Substitutions in an antibody Fv directed at ribonuclease H

The target is ribonuclease H from Planctomycetota, or a domain of it: MPKPDFKLFTDGGASPNPGPGGWAFILASADGQMSEHFGGEPDSTNNRMEMTAVIRGFEAALAASEGGKPALELIADSKYVLQGLQDWMPGWKKRGWMKAGKPAKPVLNVDLWKQLDVLSQQLDLTFTWVRGHTGHLGNERCDELVKDGIRSVGGTVASER

The starting Fv is: VH: QVQLVESGPEMRKPGESLKISCKTSGYTFTDYWIAWVRQLPGKGLQWMGIIYPGQGYTRYHPSVQGHVTMSTDSSLTTAYLQWSSLKASDTGIYYCARIEVDDDDEQQIDSWGQGTLVTVSS VL: DIQLTQSPDSLAVSLGERATINCKSSQSLDEGGEGGQHLAWYQHKSGQPPKLLFFWATIRASGVSDRFSGSGSGTDFTLTIDNLQAEDVALYYCQHNFLTSYNFGQGTKLEIK

Modelled complex:
């Protein structure tokens, strides 16, 4: 029932992985305004681009907000990012950014996780996982923008046929 | 099992062309990067570049950019390294290697070829 | 690109003694200041492919003797071999692998004195 102040659709990827990467987000405000953003990095990974899309989207939502702690629904097809934000990060922080296990291994992408940690504390977040390529319009639009991001840094992605 | 089997030793003169091969088996060729790593006499290991089969995406180390060409033939599950004009300084041992990238994007060389000795002398 | 400089270039150590090999990177290999270190160590014996010794600077690969240890962070890293054995004669390399880069140090030759 509660309506968020923002809905944020994100996507990211690298083709090949690792390699040229693209990220994209769509930010929708409760008043019906929408904006689309994308970018690229010439040498990245799928997970880093998914995280970058969320970081840029959170920043955009905070910049558009009138202060306070805006309610934001994050809609993404990345289980890595969603589970990290919802489930894994508290344990990682307690263990000094080490995964549980024997032997324990460092968490990858700590630079980006620290940015997400700081940003997420300024938002009242809810999370919605969507399966990619299943007709979810926001996700499908982000997927096209990600391809534009990859091309912008010299990557090659084939159009679907 | 995963295997990378390189072509045999080569002897050439400066200015000659050469194409060496790395035949793979035991896995889906187009799902893994192939790296080329060389060891020159009296020098250490040097990565030369990586290729993603299928897409054909390549990235070369600057020291060999323009001097060597990496390619693949997916029907033969084989990676190639070739020179159009060898130099004496190309003498060395050339390894192919497979790179695995896991679900967390962690990377590791998980298999090596046996090495190909290339000797370039007049 | 990240440059790795090893020291010494060559080292001779008596059997049973300790060998110490250093690696210095041109930039911090620390992920996010508190993350792991994107550095590996390799042993390379003539006629064999390179063998992974350590990854994440300090995590021992499977089958590597506990006489070997890896340490360091940021830009300064160390491989230590205690109780040196004849089978440890080899070339040793540090390596930085991140994204599409796979840079090796120039190597250190270890011999028995």
């Amino acid at each position: 029932m509660p309506k968020p102040d923002f809905k944020l659709f994100t996507d990211g990827g690298a083709s090949p992985n690792p390699g040229p990467g693209g990220w994209a987000f769509i930010l929708a405000s409760a008043d019906g305004q929408m904006s689309e953003h994308f970018g690229g990095e010439p040498d990245s990974t799928n997970n880093r681009m998914e995280m970058t899309a969320v970081i840029r989207g959170f920043e955009a939502a905070l910049a558009a907000s009138e202060g306070g702690k805006p309610a934001l629904e994050l809609i993404a097809d990345s289980k890595y990012v969603l589970q990290g934000l919802q489930d894994w990060m508290p344990g990682w922080k307690k263990r000094g950014w080490m995964k549980a296990g024997k032997p324990a291994k460092p968490v990858l992408n700590v630079d980006l996780w620290k940015q997400l940690d700081v940003l997420s504390q300024q938002l009242d977040l809810t999370f919605t996982w969507v399966r990619g390529h299943t007709g979810h319009l926001g996700n499908e639009r982000c997927d096209e923008l990600v391809k534009d991001g990859i091309r912008s840094v010299g990557g090659t992605v084939a159009s679907e046929r | 099992q995963v295997q990378l089997v390189e072509s045999g030793p080569e002897m050439r003169k400066p200015g000659e062309s050469l194409k060496i091969s790395c035949k793979t088996s035991g896995y889906t060729f187009t799902d893994y990067w192939i790296a080329w790593v060389r060891q020159l006499p009296g020098k250490g290991l040097q990565w030369m570049g990586i290729i993603y089969p299928g897409q054909g995406y390549t990235r070369y180390h600057p020291s060999v950019q323009g001097h060597v060409t990496m390619s693949t033939d997916s029907s033969l599950t084989t990676a190639y390294l070739q020179w159009s004009s060898l130099k004496a300084s190309d003498t060395g041992i050339y390894y192919c290697a497979r790179i695995e990238v896991d679900d967390d994007d962690e990377q590791q060389i998980d298999s090596w070829g046996q090495g190909t000795l290339v000797t370039v002398s007049s | 690109d990240i440059q790795l400089t090893q020291s010494p270039d060559s080292l001779a150590v008596s059997l049973g003694e300790r060998a110490t090999i250093n690696c210095k990177s041109s930039q911090s290999l620390d992920e996010g200041g508190e993350g792991g270190q994107h550095l590996a160590w390799y042993q390379h014996k003539s006629g064999q492919p390179p063998k992974l010794l350590f990854f994440w600077a300090t995590i021992r690969a499977s089958g590597v003797s506990d006489r070997f240890s890896g340490s360091g962070s940021g830009t300064d890293f160390t491989l230590t071999i205690d109780n040196l054995q004849a089978e440890d004669v080899a070339l040793y390399y540090c390596q930085h692998n991140f994204l599409t880069s796979y840079n090796f140090g120039q190597g250190t030759k270890l011999e028995i004195k």

HC and LC mark the Fv's heavy- and light-chain residues, numbered sequentially along each chain, and unprefixed residues belong to the target. All structures and outcomes here are computed, not measured.

The site is mostly loops. CDR-H1 and CDR-H2 cover the proline-rich stretch from S15 to P20. CDR-L3 lies against D43 and S44, while CDR-H3 reaches T45 and N47, where that loop enters a helix. A lysine-rich segment from W97 to K114 meets CDR-H3, CDR-L1 and CDR-L2. Each mutant is compared with the parent, the best design up to that point.

1. With LC G35Y and LC F55Y, predicted affinity comes out about even with the parent's. LC G35, in CDR-L1, only grazes V110, and its replacement finds no lasting partner. The framework residue LC F55 rests against K105, which the tyrosine merely brushes. Nearby, LC G32 and LC E34 lose their hold on K114, so these contacts seem to have some slack. The parent stays.

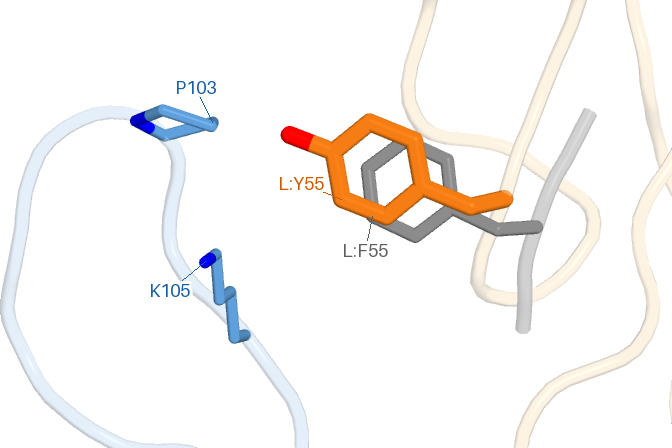
LC F55Y near P103 and K105, with the old side chain gray, the new one orange and target residues blue. The close-ups each come from a single predicted structure, whose polar contacts are dashed; a bond that most other predictions lack is treated as absent in the text.

2. In the mutant carrying LC G32R and LC L99N, the modelled interaction suffers badly. The LC G32 backbone hydrogen-bonds to K114, whereas the arginine just skims D111. In CDR-L3, LC L99 lies against D43 and S44; asparagine keeps D43 and bonds to its backbone, but gives up S44. Heavy-chain bonds also shift away from N17. A polar group may be a poor substitute for leucine here, though either substitution could be responsible. Neither is kept.

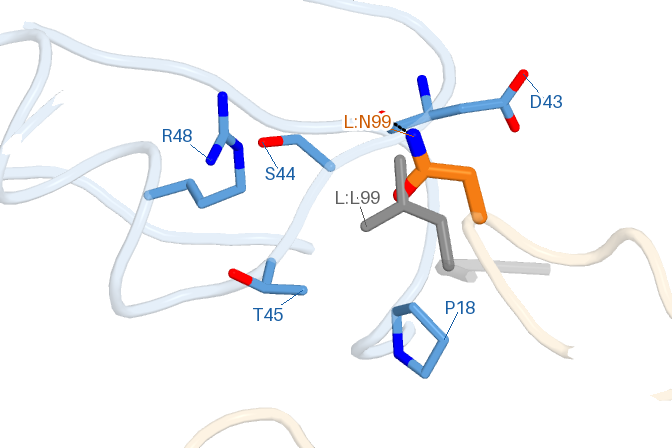
LC L99N beside D43, S44 and T45.

3. LC L99G on its own severely undermines the predicted interaction. The mutant cannot be placed on the target with confidence, so there are no new contacts to read. Glycine removes the side chain that covers D43 and S44 and makes the backbone more flexible, and either effect could unsettle CDR-L3. The leucine stays.

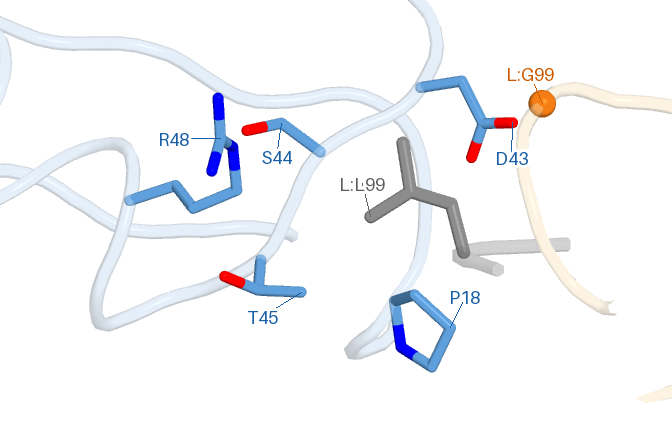
LC L99G laid onto the parent's pose, near D43, S44 and T45.

4. With HC Y52T and HC Y57F, predicted affinity falls behind the parent's. Both CDR-H2 positions keep their partners, HC T52 touching P16 and HC F57 both P16 and P20. Elsewhere, some contacts form, while CDR-H3 loses those from HC E106 to L108 and from HC Q107 to P18. Threonine offers a proline less surface than an aromatic ring does, but the contacts do not clearly explain the decline. The pair is dropped.

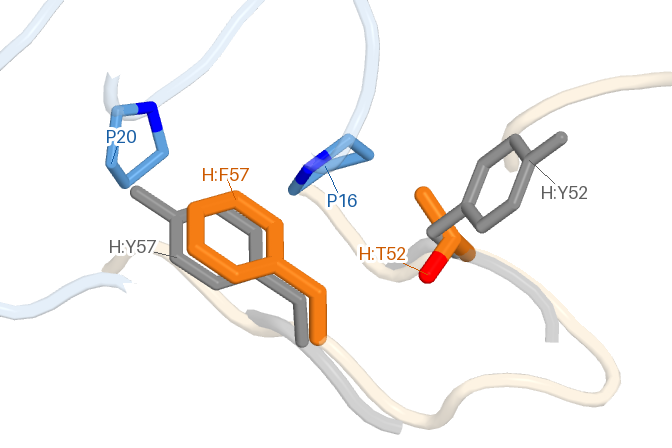
HC Y52T and HC Y57F against P16 and P20.

5. The computed interaction benefits from HC W33Y together with LC F98Y. In CDR-H1, tyrosine sits against P16 and P18 as tryptophan does, but its hydrogen bond goes to the backbone of P18 instead of N17. Its hydroxyl may be better placed for this loop than the indole NH. LC 98, in CDR-L3, only grazes R48 with either ring, and a few contacts elsewhere lapse. The gain cannot be divided between the two substitutions, and both enter the new parent.

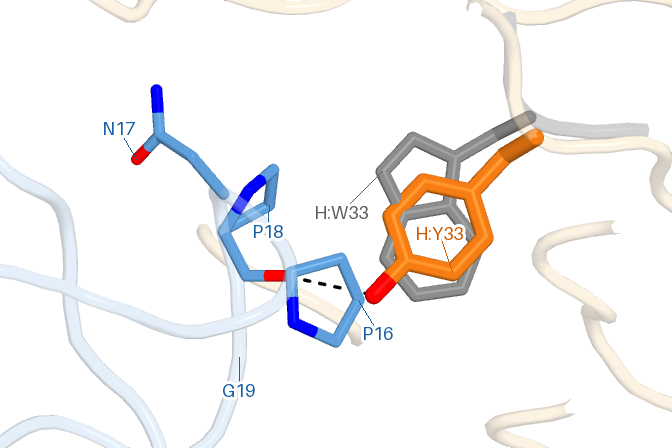
HC W33Y against the loop from P16 to G19.

6. HC D105E reinforces the predicted interaction. This CDR-H3 aspartate already hydrogen-bonds to N17, T45 and N47, including the N47 backbone. Glutamate retains all of that and adds the backbone of N46. The first turn of a helix exposes NH groups that welcome a carboxylate, and the extra methylene probably lets it reach them better. CDR-L1 also gains contact with N109, V110 and K114. This mutant becomes the parent.

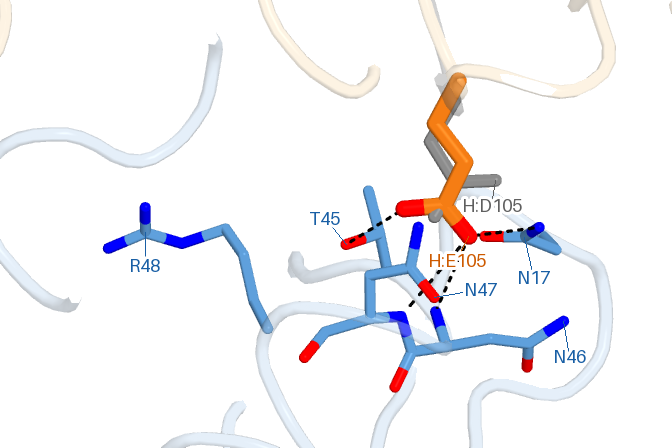
HC D105E among N17, T45, N46 and N47.

7. With HC Y57I, predicted affinity comes out far behind the parent's. The tyrosine lies against P16 and P20, and with isoleucine no reliable complex emerges. Aromatic faces pair well with proline rings, which a branched aliphatic side chain may be unable to mimic. Phenylalanine preserves both contacts in mutant 4, which suggests that the ring matters more than the hydroxyl. The tyrosine is retained.

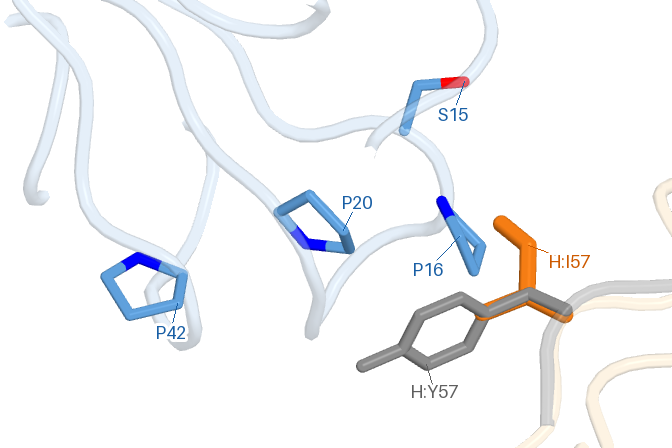
HC Y57I laid onto the parent's pose, near P16 and P20.

8. With LC Q37N and LC S101R, the modelled interaction improves. LC 37, in CDR-L1, makes no persistent contact before or after. In CDR-L3, the serine hardly reaches D43, whereas the long, positive arginine forms a salt bridge with it. That is the likelier source of the gain, although neither substitution is tested alone. LC E31 meanwhile gives up some contacts along L108 to V110. Both substitutions are carried forward.

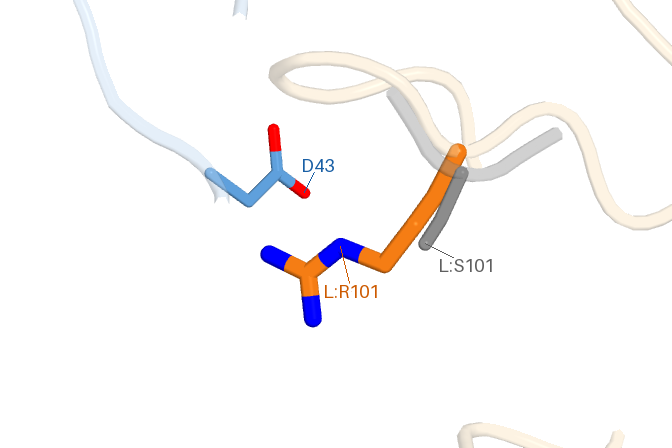
LC S101R beside D43.

9. Combining HC E105D with LC E31P weakens the predicted interaction. The shorter acid keeps T45 and N47 and picks up N109, but loses N17 and the backbones of N46 and N47. In this parent, LC E31 forms a salt bridge with R48 and bonds to the N109 backbone, while sitting close to the like-charged D111. Proline removes that repulsion and rests against D111, but sacrifices both polar links. HC E106 also loses its salt bridge to K99. The reversion fits mutant 6, leaving the proline's share uncertain, and the parent stands.

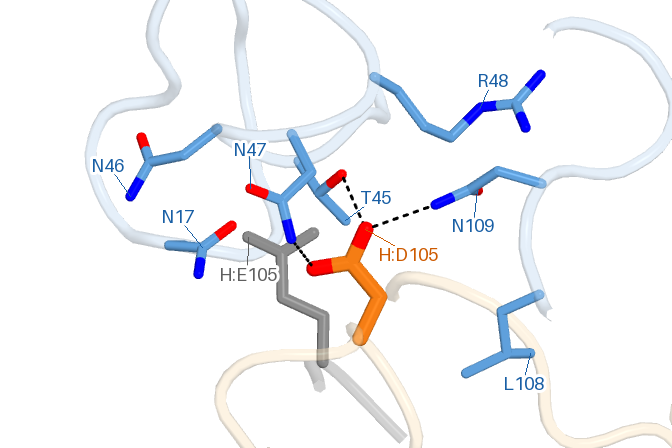
HC E105D near N17, T45, N47 and N109.

10. With LC L99A and LC T100G, predicted affinity drops far below the parent's. Alanine scarcely reaches D43 and loses S44. LC T100 touches P18 and hydrogen-bonds to D43 through both side chain and backbone, and glycine keeps none of this. The salt bridges from LC R101 to D43 and from HC E106 to K105 go too. Trimming these neighbours together appears to release CDR-L3 from the D43 loop, so neither change is kept.

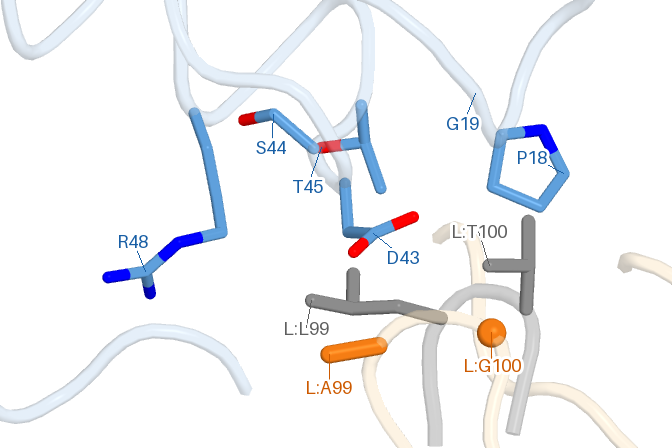
LC L99A and LC T100G near P18, D43 and S44.

11. The computed interaction suffers when HC Y33W and HC E105D restore the original residues. Tryptophan still covers P16 and P18, but its hydrogen bond returns from the P18 backbone to that of N17. Aspartate keeps N17, T45 and N47 and misses the N46 backbone. This again points to the value of glutamate's reach, and that alone might account for the loss, so the merit of HC Y33 remains unresolved. The parent is unchanged.

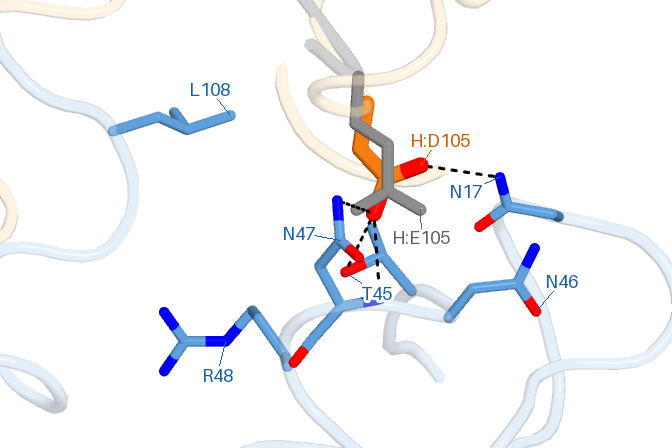
HC E105D among N17, T45, N46 and N47.

12. HC D104E with LC L99G undermines the predicted interaction. At HC 104, in CDR-H3, either acid forms a salt bridge with K99. Glycine at LC 99 gives up the leucine's fit against D43 and S44 and only brushes P18 and D43. HC E106 loses its bridge to K105, while LC E31 gains some contact. Given mutant 3, the glycine is the probable cause, although the penalty is milder in this background. Both substitutions are discarded.

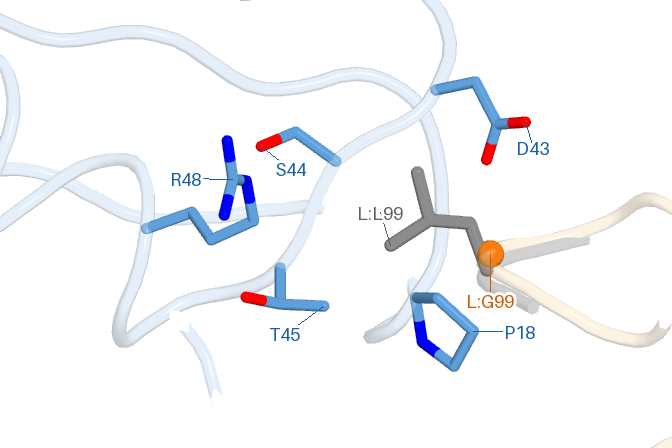
LC L99G near P18, D43 and S44.

13. With HC Q55V, predicted affinity comes out roughly level with the parent's. The CDR-H2 glutamine hydrogen-bonds to S15 and touches P16 and A158, while the shorter, nonpolar valine has no stable contact. The glutamine's interactions evidently contribute little, perhaps because water can replace them at the edge of the site. With no gain, the glutamine stays.

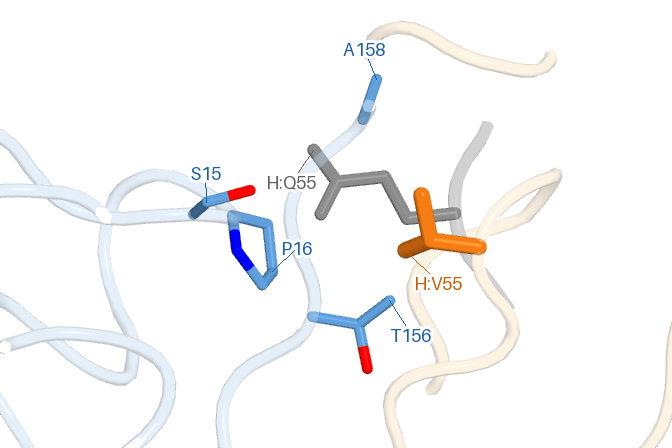
HC Q55V near S15, P16 and A158.

14. The modelled interaction is essentially unaffected by HC R59K. This CDR-H2 arginine pairs with D43 in the starting design but has no consistent partner in the present parent. Lysine restores the salt bridge. Since LC T100 and LC R101 already engage D43, another partner may have little to add. The substitution is not adopted.

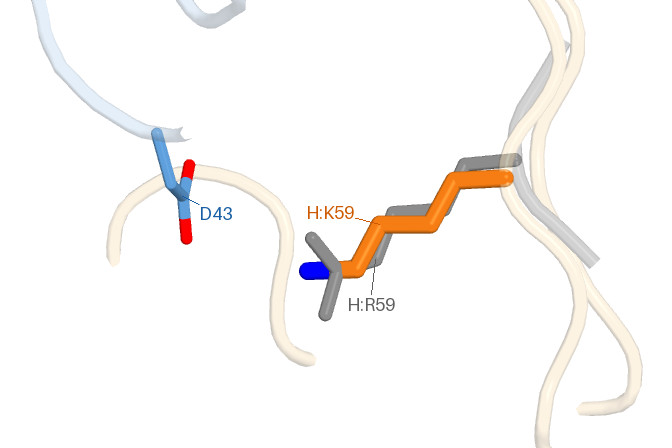
HC R59K beside D43.

The best design is mutant 8, which carries HC W33Y, HC D105E, LC Q37N, LC F98Y and LC S101R. Its predicted binding is far better than the starting Fv's, and its interface, in which LC Y98 now hydrogen-bonds to R48, is modelled with confidence.

The final sequence is: VH: QVQLVESGPEMRKPGESLKISCKTSGYTFTDYYIAWVRQLPGKGLQWMGIIYPGQGYTRYHPSVQGHVTMSTDSSLTTAYLQWSSLKASDTGIYYCARIEVDDDEEQQIDSWGQGTLVTVSS VL: DIQLTQSPDSLAVSLGERATINCKSSQSLDEGGEGGNHLAWYQHKSGQPPKLLFFWATIRASGVSDRFSGSGSGTDFTLTIDNLQAEDVALYYCQHNYLTRYNFGQGTKLEIK

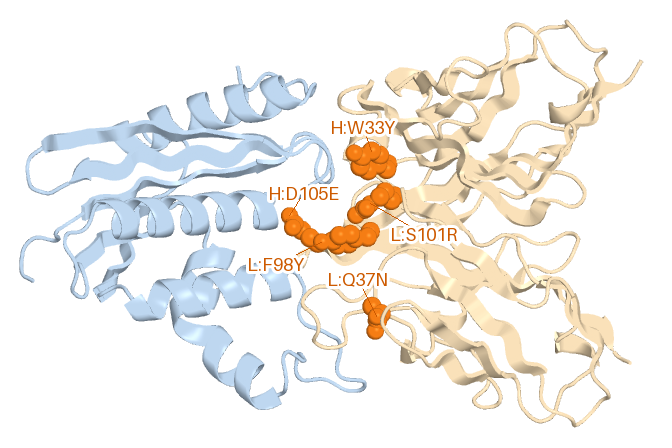
The whole final complex, with the target pale blue, the Fv pale orange and side chains that differ from the start as orange spheres.

For this target, the predictions favor aromatic rings against P16, P18 and P20, most clearly at HC 57, with tyrosines also at HC 33 and HC 52. At the helix start around N46 and N47, they prefer glutamate to aspartate at HC 105. Around D43 and S44, they favor the bulk of leucine at LC 99, probably helped by a hydrogen-bonding threonine at LC 100 and a positive arginine at LC 101. Acids at HC 104, HC 106, LC 31 and LC 34 complement K99, K105, R48 and K114, though their individual worth is untested. The changes to avoid are shrinking LC 99, alone or with LC 100, trading the HC 57 ring for a branched side chain, and shortening HC 105. HC 55 and HC 59 look tolerant, as gaining or losing a polar contact there hardly moves predicted binding.